# Mutating a nanobody against a Rubrobacter acetyltransferase

The target, [ribosomal protein bS18]-alanine N-acetyltransferase from Rubrobacter: MGEGGAPVLRPMQRSDLDAVMEIERVSFETPWSRWSYAAELKSPFSTYLVLELEGRLAGYIGAKRIADELHIMTVAVRPDCRRQGWARRLLRAVLEANPGVVRVHLEVRRGNYPARRLYESLGFEPVGVRPRYYEGREDAILMSLNL

The starting nanobody: DVQLVESGGGLVQAGGSLRLSCAASGFTFSFDFMYWGRQAPGKGREWVSGISGYSGRTAYASSVKGRFTISRDNAKNTLYLQMNNLKPEDTALYYCVKDGFAGGSGDTAGRAKMYWGQGTQVTVSS

The predicted pose of the binder on its target:
């Protein structure tokens, strides 16, 4: 098992954006634009990481931080890599990159039970609802993790 | 519907001060991270400052730290940016920004939905 087969977690770079957009388009009904990702990479408040498997992007995570609070902006895993624990690994990696954070926030579609179960298994709890947040028709569940 | 309306921009001499306001509606303001961003002519957007919801923690870009102060009044659903000791390089269209999380599909994806106001112009003359 060569070193090239081991998972790589590293900062997202502008050169990753083609591969990021491929995953984005199949993961989200309303994808961010390439321009939005480019802007996030320049933000001093942001941490964006990619996961590579065998030299190919398998997923990514992005977060914004204000002092000791972190907001997960995006997390996605390429469909053929899902259900193998990579989203959990990405979530842990962004926390490790942000030592001293005491509260983490995210939103998730009310009907996205697999993601909700993942977040609950990491200790996130529901703290609110944003009515009709997604496409004007599906609620978001606001979740928070105290550390 | 989320609405963010900035005001308070204008023309000011270098060394002067301005206070920007952002009236927010259509969401529970006190939960959300809020930000100021800006865009100088011919340049990309840059983040200026951010403030968390409940605890009111703040962060600043290095170029404005010590000169700008972000604050919020949750009772009035209003975000502020106090800008002191303004410099010509601060000339930009200033945006109030709310982030949020747009959901993904399946068991792994999640994504924030970002809302930007229309902006208020700040011009600093030398």
């Amino acid at each position: 098992m060569g070193e090239g087969g081991a998972p790589v977690l590293r900062p997202m770079q502008r050169s990753d954006l083609d591969a990021v957009m491929e995953i984005e388009r199949v993961s989200f009904e309303t994808p961010w634009s390439r321009w939005s990702y480019a802007a996030e990479l320049k933000s001093p408040f942001s941490t964006y990481l990619v996961l590579e498997l065998e030299g190919r992007l398998a997923g990514y995570i992005g977060a914004k931080r204000i002092a000791d609070e972190l907001h997960i902006m995006t997390v996605a895993v390429r469909p053929d890599c899902r259900r193998q624990g990579w989203a959990r690994r990405l979530l842990r990696a962004v926390l490790e990159a942000n030592p001293g954070v005491v509260r983490v926030h995210l939103e998730v579609r009310r009907g996205n039970y697999p993601a909700r179960r993942l977040y609950e298994s990491l200790g996130f709890e529901p703290v609110g609802v944003r009515p009709r947040y997604y496409e004007g028709r599906e609620d978001a569940i606001l979740m928070s993790l105290n550390l | 519907d989320v609405q963010l309306v900035e005001s308070g921009g204008g023309l000011v001499q270098a060394g002067g001060s301005l206070r920007l306001s952002c009236a927010a509606s259509g969401f529970t303001f006190s939960f959300d991270f809020m930000y100021w961003g800006r865009q100088a002519p011919g340049k990309g957007r840059e983040w200026v400052s951010g403030i968390s919801g409940y605890s009111g923690r703040t962060a600043y870009a290095s170029s404005v730290k010590g000169r700008f102060t972000i604050s919020r009044d949750n009772a009035k659903n209003t975000l502020y940016l106090q800008m002191n000791n303004l410099k010509p390089e601060d000339t930009a269209l200033y945006y109030c920004v709310k982030d949020g999380f747009a959901g993904g599909s399946g068991d792994t994806a999640g994504r924030a939905k970002m809302y930007w106001g229309q902006g208020t112009q700040v011009t600093v003359s030398s």

The site includes a hydrophobic patch at target Phe45 and Ile66, the acidic Asp68 and Glu69, and a strand running through Met73 and Val75. The nanobody's CDR1, CDR2 and framework cover the patch, CDR2 meets the acids, and CDR3 pairs with the strand. Numbering is sequential along each chain, and mutations are always in the nanobody. All structures and outcomes here are computed, not measured.

1. What happens with asparagine in place of Phe31, which rests on target Leu142, and aspartate in place of Ser105, which hydrogen-bonds to target Ser27? Predicted binding hardly changes, so the starting design remains the running best. Both contacts disappear, suggesting that neither is essential.

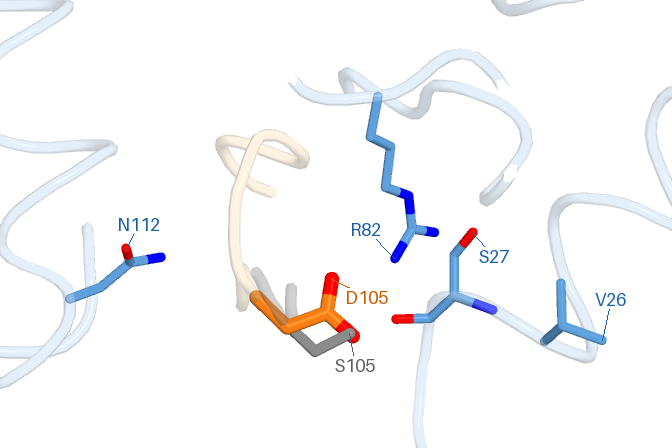
Aspartate in place of Ser105 near target Ser27 and Asn112, with the old side chain gray, the new one orange and target residues blue. Throughout, dashed lines are the polar contacts of just the one model drawn; the text counts only contacts that most of the models share.

2. What about threonine in place of Ser55, valine in place of Asp99 and glutamate in place of Gly103? Ser55 hydrogen-bonds to target Glu69, Asp99 to target His71, and Gly103 grazes target Arg109. The predicted effect is large and positive, and this becomes the running best. Thr55 keeps its bond, Val99 lies against target Met73, and Glu103 forms a salt bridge with target Arg109. Removing a partly buried charge beside methionine may help, though no mutation is tested alone.

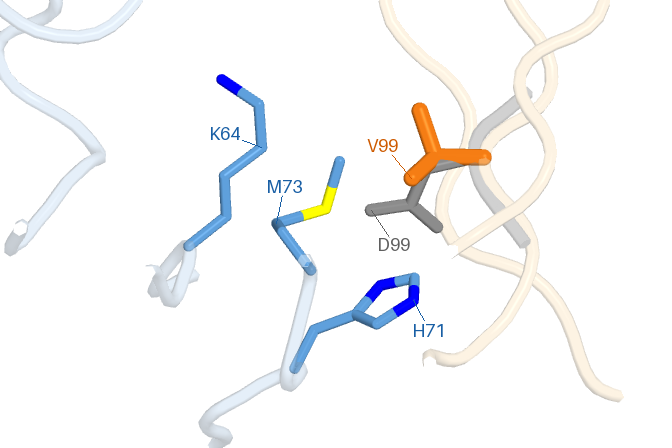
Valine in place of Asp99, near target His71 and Met73.

3. How does the design fare with tyrosine in place of Ala59, which sits on target Phe45 and Ile66, and phenylalanine in place of Glu103, the partner of target Arg109? It is far less likely to bind, by the model. Tyr59 loses target Ile66, while Phe103 trades the salt bridge for target Val75, Leu106 and Tyr119. The rings may be too bulky for the existing fit.

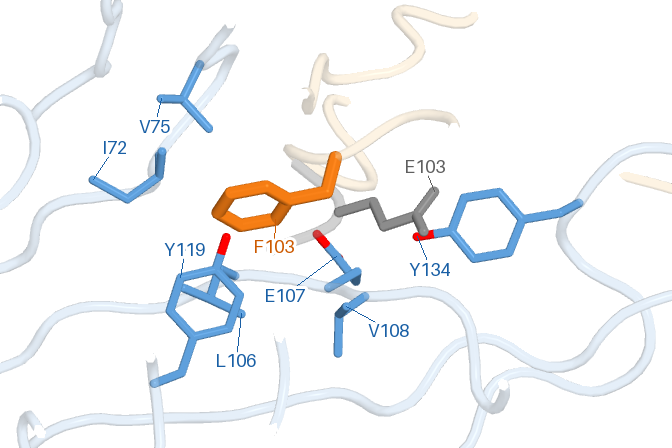
Phenylalanine in place of Glu103, near target Val75, Leu106 and Tyr119.

4. What comes of tryptophan in place of Ala109, which touches target Phe28 and Ala76, and asparagine in place of Arg111, salt-bridged to target Glu24? The predicted effect is negligible. Trp109 reaches target Ile72, Leu106 and Tyr119, and Asn111 hydrogen-bonds to target Glu24 and Thr74. Binder Gly110 loses its bonds to the strand, perhaps offsetting the added packing.

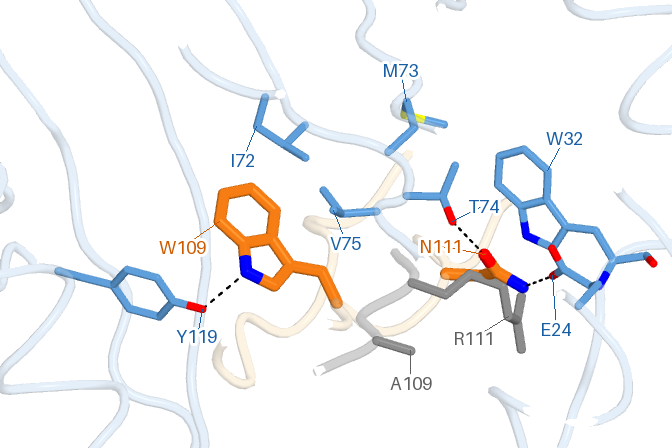
Asparagine in place of Arg111 and tryptophan in place of Ala109, near target Glu24 and Tyr119.

5. And asparagine in place of Gly106, which skims target Ala115, with serine in place of Asp107, bonded to the backbone of target Arg83? The model sees little difference. Asn106 finds no lasting partner and Ser107 only brushes target Arg82, so this stretch probably contributes little.

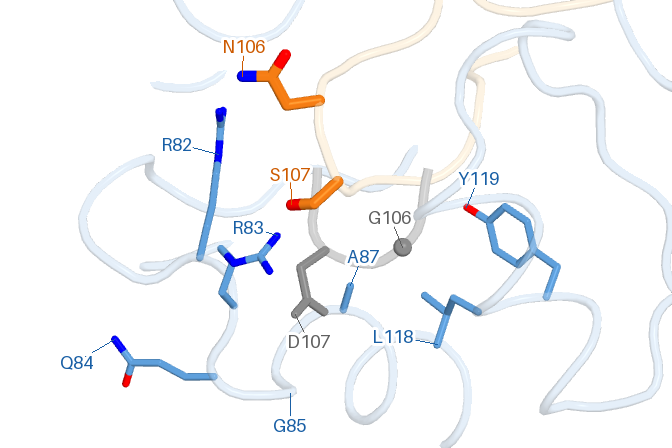
Serine in place of Asp107 and asparagine in place of Gly106, near target Arg82 and Arg83.

6. What follows from serine in place of Gly104, lightly touching target Ala115, and alanine in place of Gly110, whose backbone bonds to target Thr74 and Val75? Expected binding stays level. Ser104 makes only faint contacts, and Ala110 keeps the backbone bonds, its methyl group apparently too short to add packing.

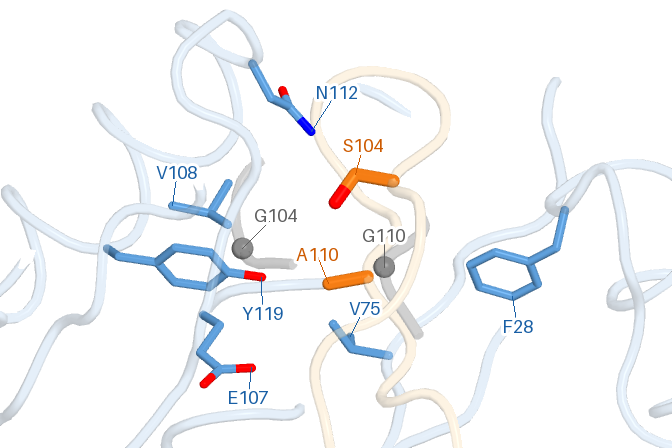
Alanine in place of Gly110 and serine in place of Gly104, near target Val75 and Asn112.

7. What if we have glycine in place of Arg57, salt-bridged to target Asp68, and tyrosine in place of Asp107, which lies against target Arg83? The variant is about as likely to bind, by the model. Tyr107 spreads onto target Pro114 and Leu118 while the salt bridge vanishes. Either the changes cancel or neither matters much.

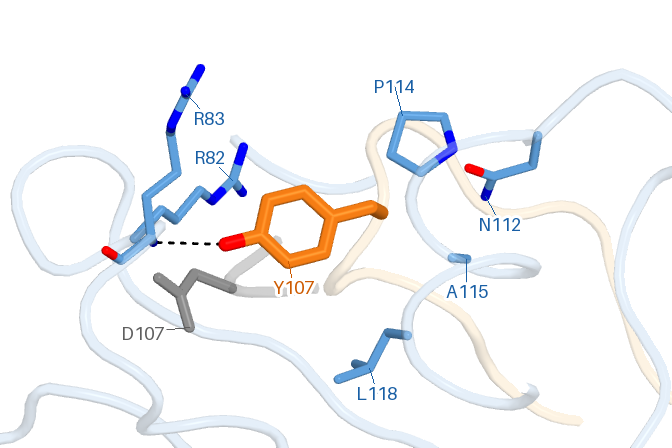
Tyrosine in place of Asp107, near target Arg83, Pro114 and Leu118, with the old binder laid onto the new pose.

8. How about glutamine in place of Arg57, the partner of target Asp68, and methionine in place of Gly110, which holds the target strand by backbone alone? The pair is expected to help and joins the running best. Gln57 hydrogen-bonds to target Asp68 and Glu69. Met110 keeps the backbone bonds and reaches target Ile72 and Leu106, plausibly filling hydrophobic space that glycine leaves empty. Either mutation could be responsible.

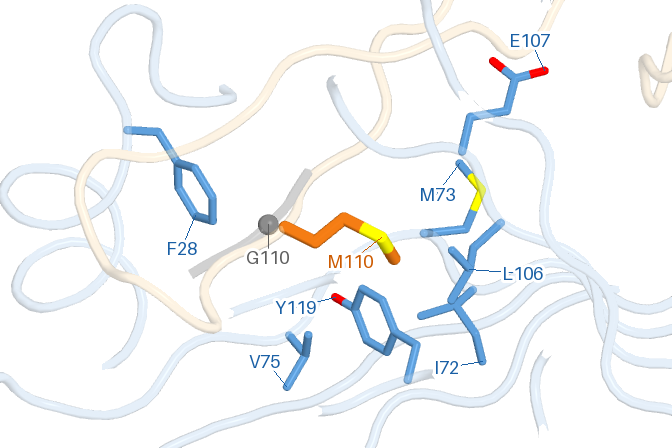
Methionine in place of Gly110, near target Ile72, Val75 and Leu106.

9. What should we expect from isoleucine in place of Ala59, on target Phe45 and Ile66, and tyrosine in place of Met110, on target Ile72 and Leu106? The prediction scarcely moves. Ile59 keeps the same partners, and Tyr110 adds others, including target Glu107 and Tyr119. There seems to be room for a ring here, but more contacts need not mean a better design.

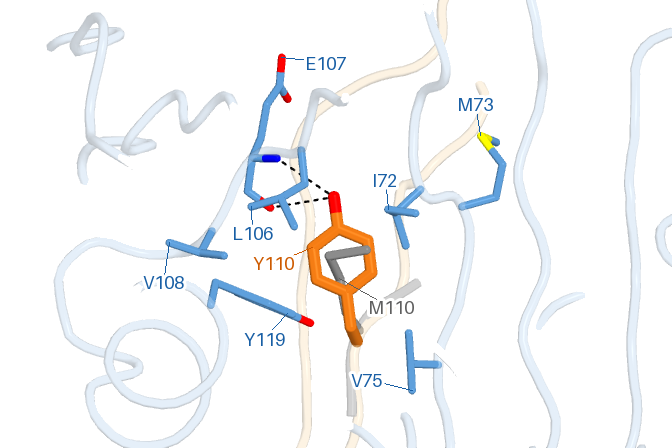
Tyrosine in place of Met110, near target Ile72, Glu107 and Tyr119.

10. What of alanine in place of Ser30, which grazes target Arg130, and arginine in place of Ser52, hydrogen-bonded to target Glu69? The predicted effect is negative. Arg52 forms a salt bridge with that glutamate, but binder Tyr54, Thr55 and Gln57 all give up contacts. The long side chain probably crowds its neighbours.

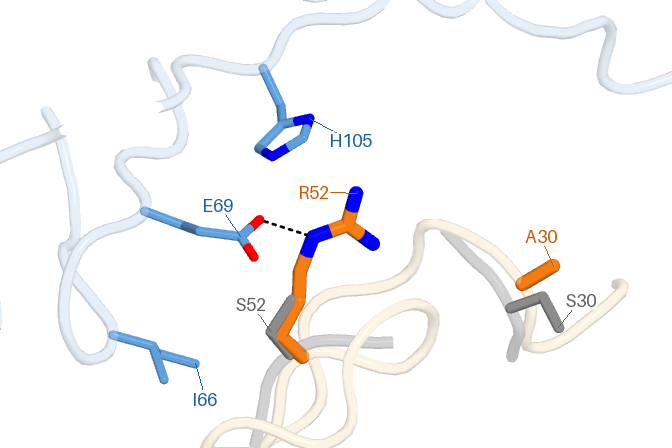
Arginine in place of Ser52 and alanine in place of Ser30, with target Glu69 and His105.

11. Binder Asp32 sits between an attracting Arg130 and a repelling Glu107 on the target. What happens with leucine in place of Asp32 and arginine in place of Ser105, bonded to target Ser27? Modelled binding is much the same. Leu32 sheds attraction and repulsion together, which may balance, and Arg105 holds target Ser27 through its backbone.

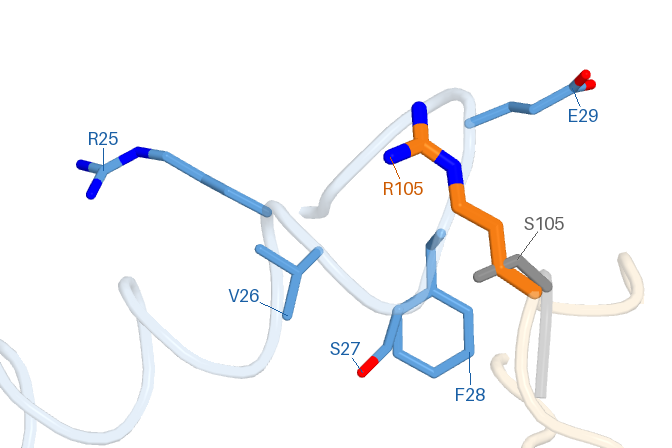
Arginine in place of Ser105, near target Ser27 and Glu29.

12. What about leucine in place of Phe27, alanine in place of Gln57 and isoleucine in place of Arg111? The old residues respectively brush target Arg130, bond to target Asp68 and Glu69, and pair with target Glu24. The combination is expected to hurt. Leu27 stays peripheral, Ala57 loses the hydrogen bonds, and Ile111 keeps its packing but no polar partners. Since an earlier variant tolerates glycine at 57, position 111 is the likelier cause.

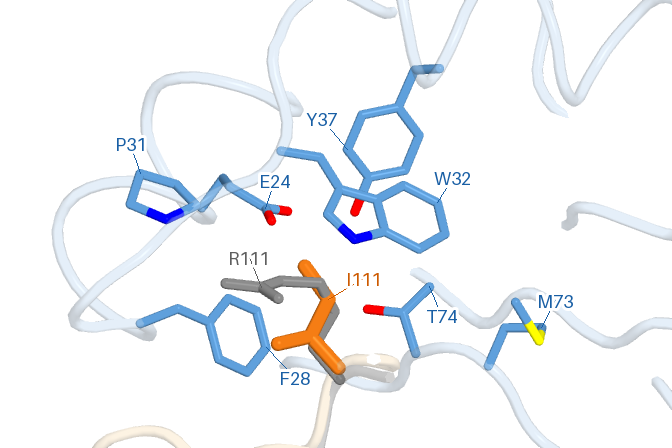
Isoleucine in place of Arg111, near target Glu24, Phe28 and Trp32.

13. What do we get from methionine in place of Ser52, bonded to target Glu69, and lysine in place of Tyr54, resting on target His105? By the model, this variant is less likely to bind. Met52 touches the histidine but loses the hydrogen bond, and Lys54 has no stable contact. Either loss could explain the result.

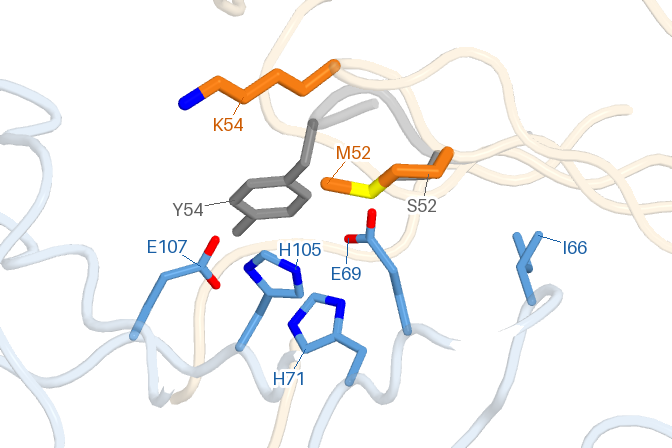
Methionine in place of Ser52 and lysine in place of Tyr54, near target Glu69 and His105.

14. And aspartate in place of Thr108, which touches target Ala87 and Leu118, with valine in place of Ala109, on target Phe28? The predicted effect is positive, and both pass into the running best. Asp108 bonds to the backbone of target Val77 and Arg83 and lies against target Arg82, while Val109 adds target Ala76. An acid beside arginines and a fuller hydrophobic side chain may together seat the loop better.

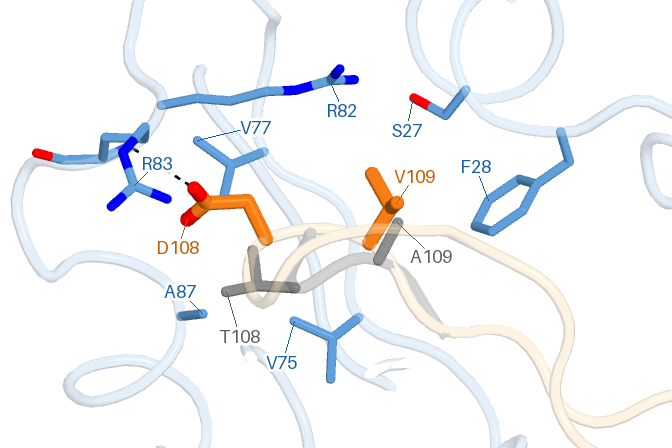
Aspartate in place of Thr108 and valine in place of Ala109, near target Phe28, Val77 and Arg82.

15. What comes of serine in place of Thr55, glycine in place of Glu103 and aspartate in place of Ser105? Thr55 bonds to target Glu69, Glu103 now bonds to target Glu29 and Thr30, and Ser105 skims target Asn112. Predicted binding holds steady. Ser55 keeps its bond, Gly103 makes little contact, and the Asp105 backbone bonds to target Asn112. Undoing two of the second variant's mutations so cheaply hints that Val99 drives that gain, although the surroundings have changed.

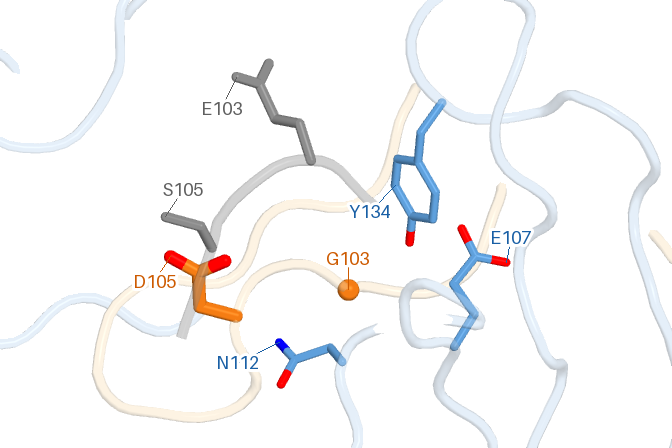
Glycine in place of Glu103 and aspartate in place of Ser105, near target Asn112 and Tyr134, with the old binder laid onto the new pose.

16. How do lysine in place of Ser52 and arginine in place of Thr55 fare, where both old residues hydrogen-bond to target Glu69? They are expected to hurt badly. Lys52 makes a salt bridge to the glutamate, but Arg55 has no lasting partner, and binder Phe31 and Phe33 lose contacts. Fit seems to outweigh complementary charge here.

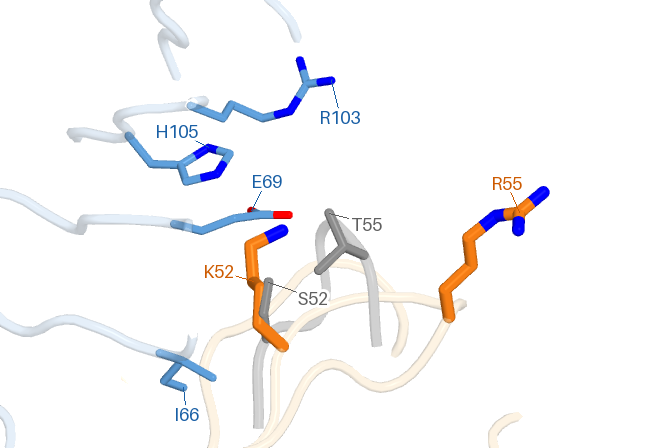
Lysine in place of Ser52 and arginine in place of Thr55, near target Glu69 and His105.

17. What about isoleucine in place of Gly50, arginine in place of Ala102 and tyrosine in place of Asp107? Gly50 grazes target Ile66, Ala102 grazes target Tyr134, and Asp107 lies on target Pro114, Ala115 and Leu118. The predicted effect is strongly negative. Arg102 gains nothing and Tyr107 keeps the same partners. Ile50 meets target Phe45 and Ile66 while binder Tyr35 loses both, suggesting that the added bulk displaces it.

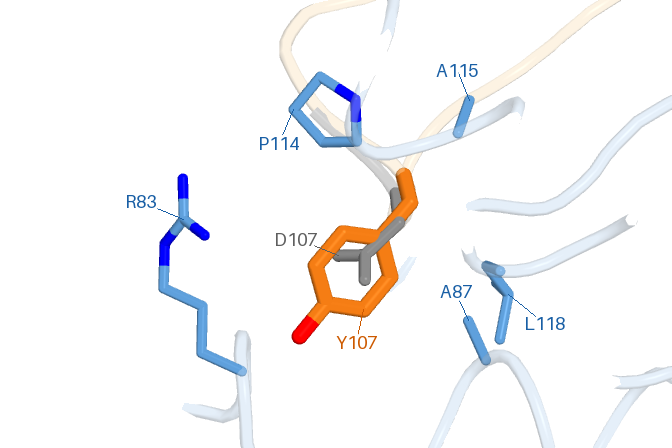
Tyrosine in place of Asp107, near target Pro114, Ala115 and Leu118.

The best design overall is variant 14, carrying Thr55, Gln57, Val99, Glu103, Asp108, Val109 and Met110. By the model, it is far more likely to bind than the start, and its interface is confidently predicted.

Its sequence: DVQLVESGGGLVQAGGSLRLSCAASGFTFSFDFMYWGRQAPGKGREWVSGISGYTGQTAYASSVKGRFTISRDNAKNTLYLQMNNLKPEDTALYYCVKVGFAEGSGDDVMRAKMYWGQGTQVTVSS

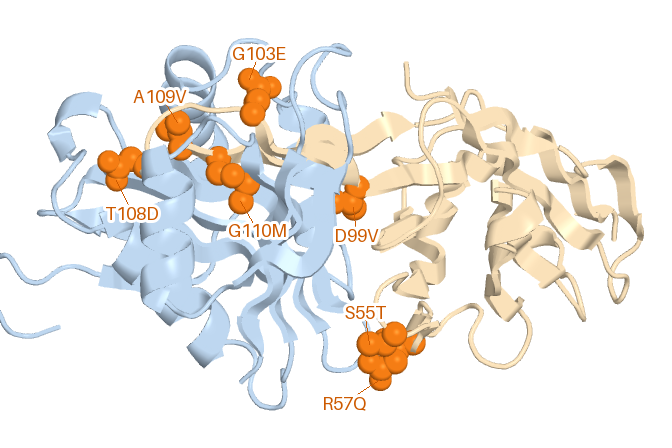
The final complex, with the target pale blue, the binder pale orange and side chains that differ from the start as orange spheres.

What, then, does this target want? Along its strand from Ile72 to Val77, the predictions favor backbone pairing with binder residues 108, 110 and 112, and hydrophobic side chains at 99, 109 and 110. They also favor aspartate at 108 and a polar residue at 111 that reaches target Glu24. Around target Glu69, they favor small hydroxyl side chains at binder 52 and 55, with glutamine at 57. Binder Phe33, Tyr35 and Trp47, never varied, cover the hydrophobic patch, while positions 105 to 107 appear tolerant.

The predictions disfavor long side chains at binder 52 and 55, even oppositely charged to their acidic partner, as well as bulk at 50, aromatic rings at 59 and 103 together, and a purely hydrophobic residue at 111. Because every variant combines mutations, each of these preferences remains an inference.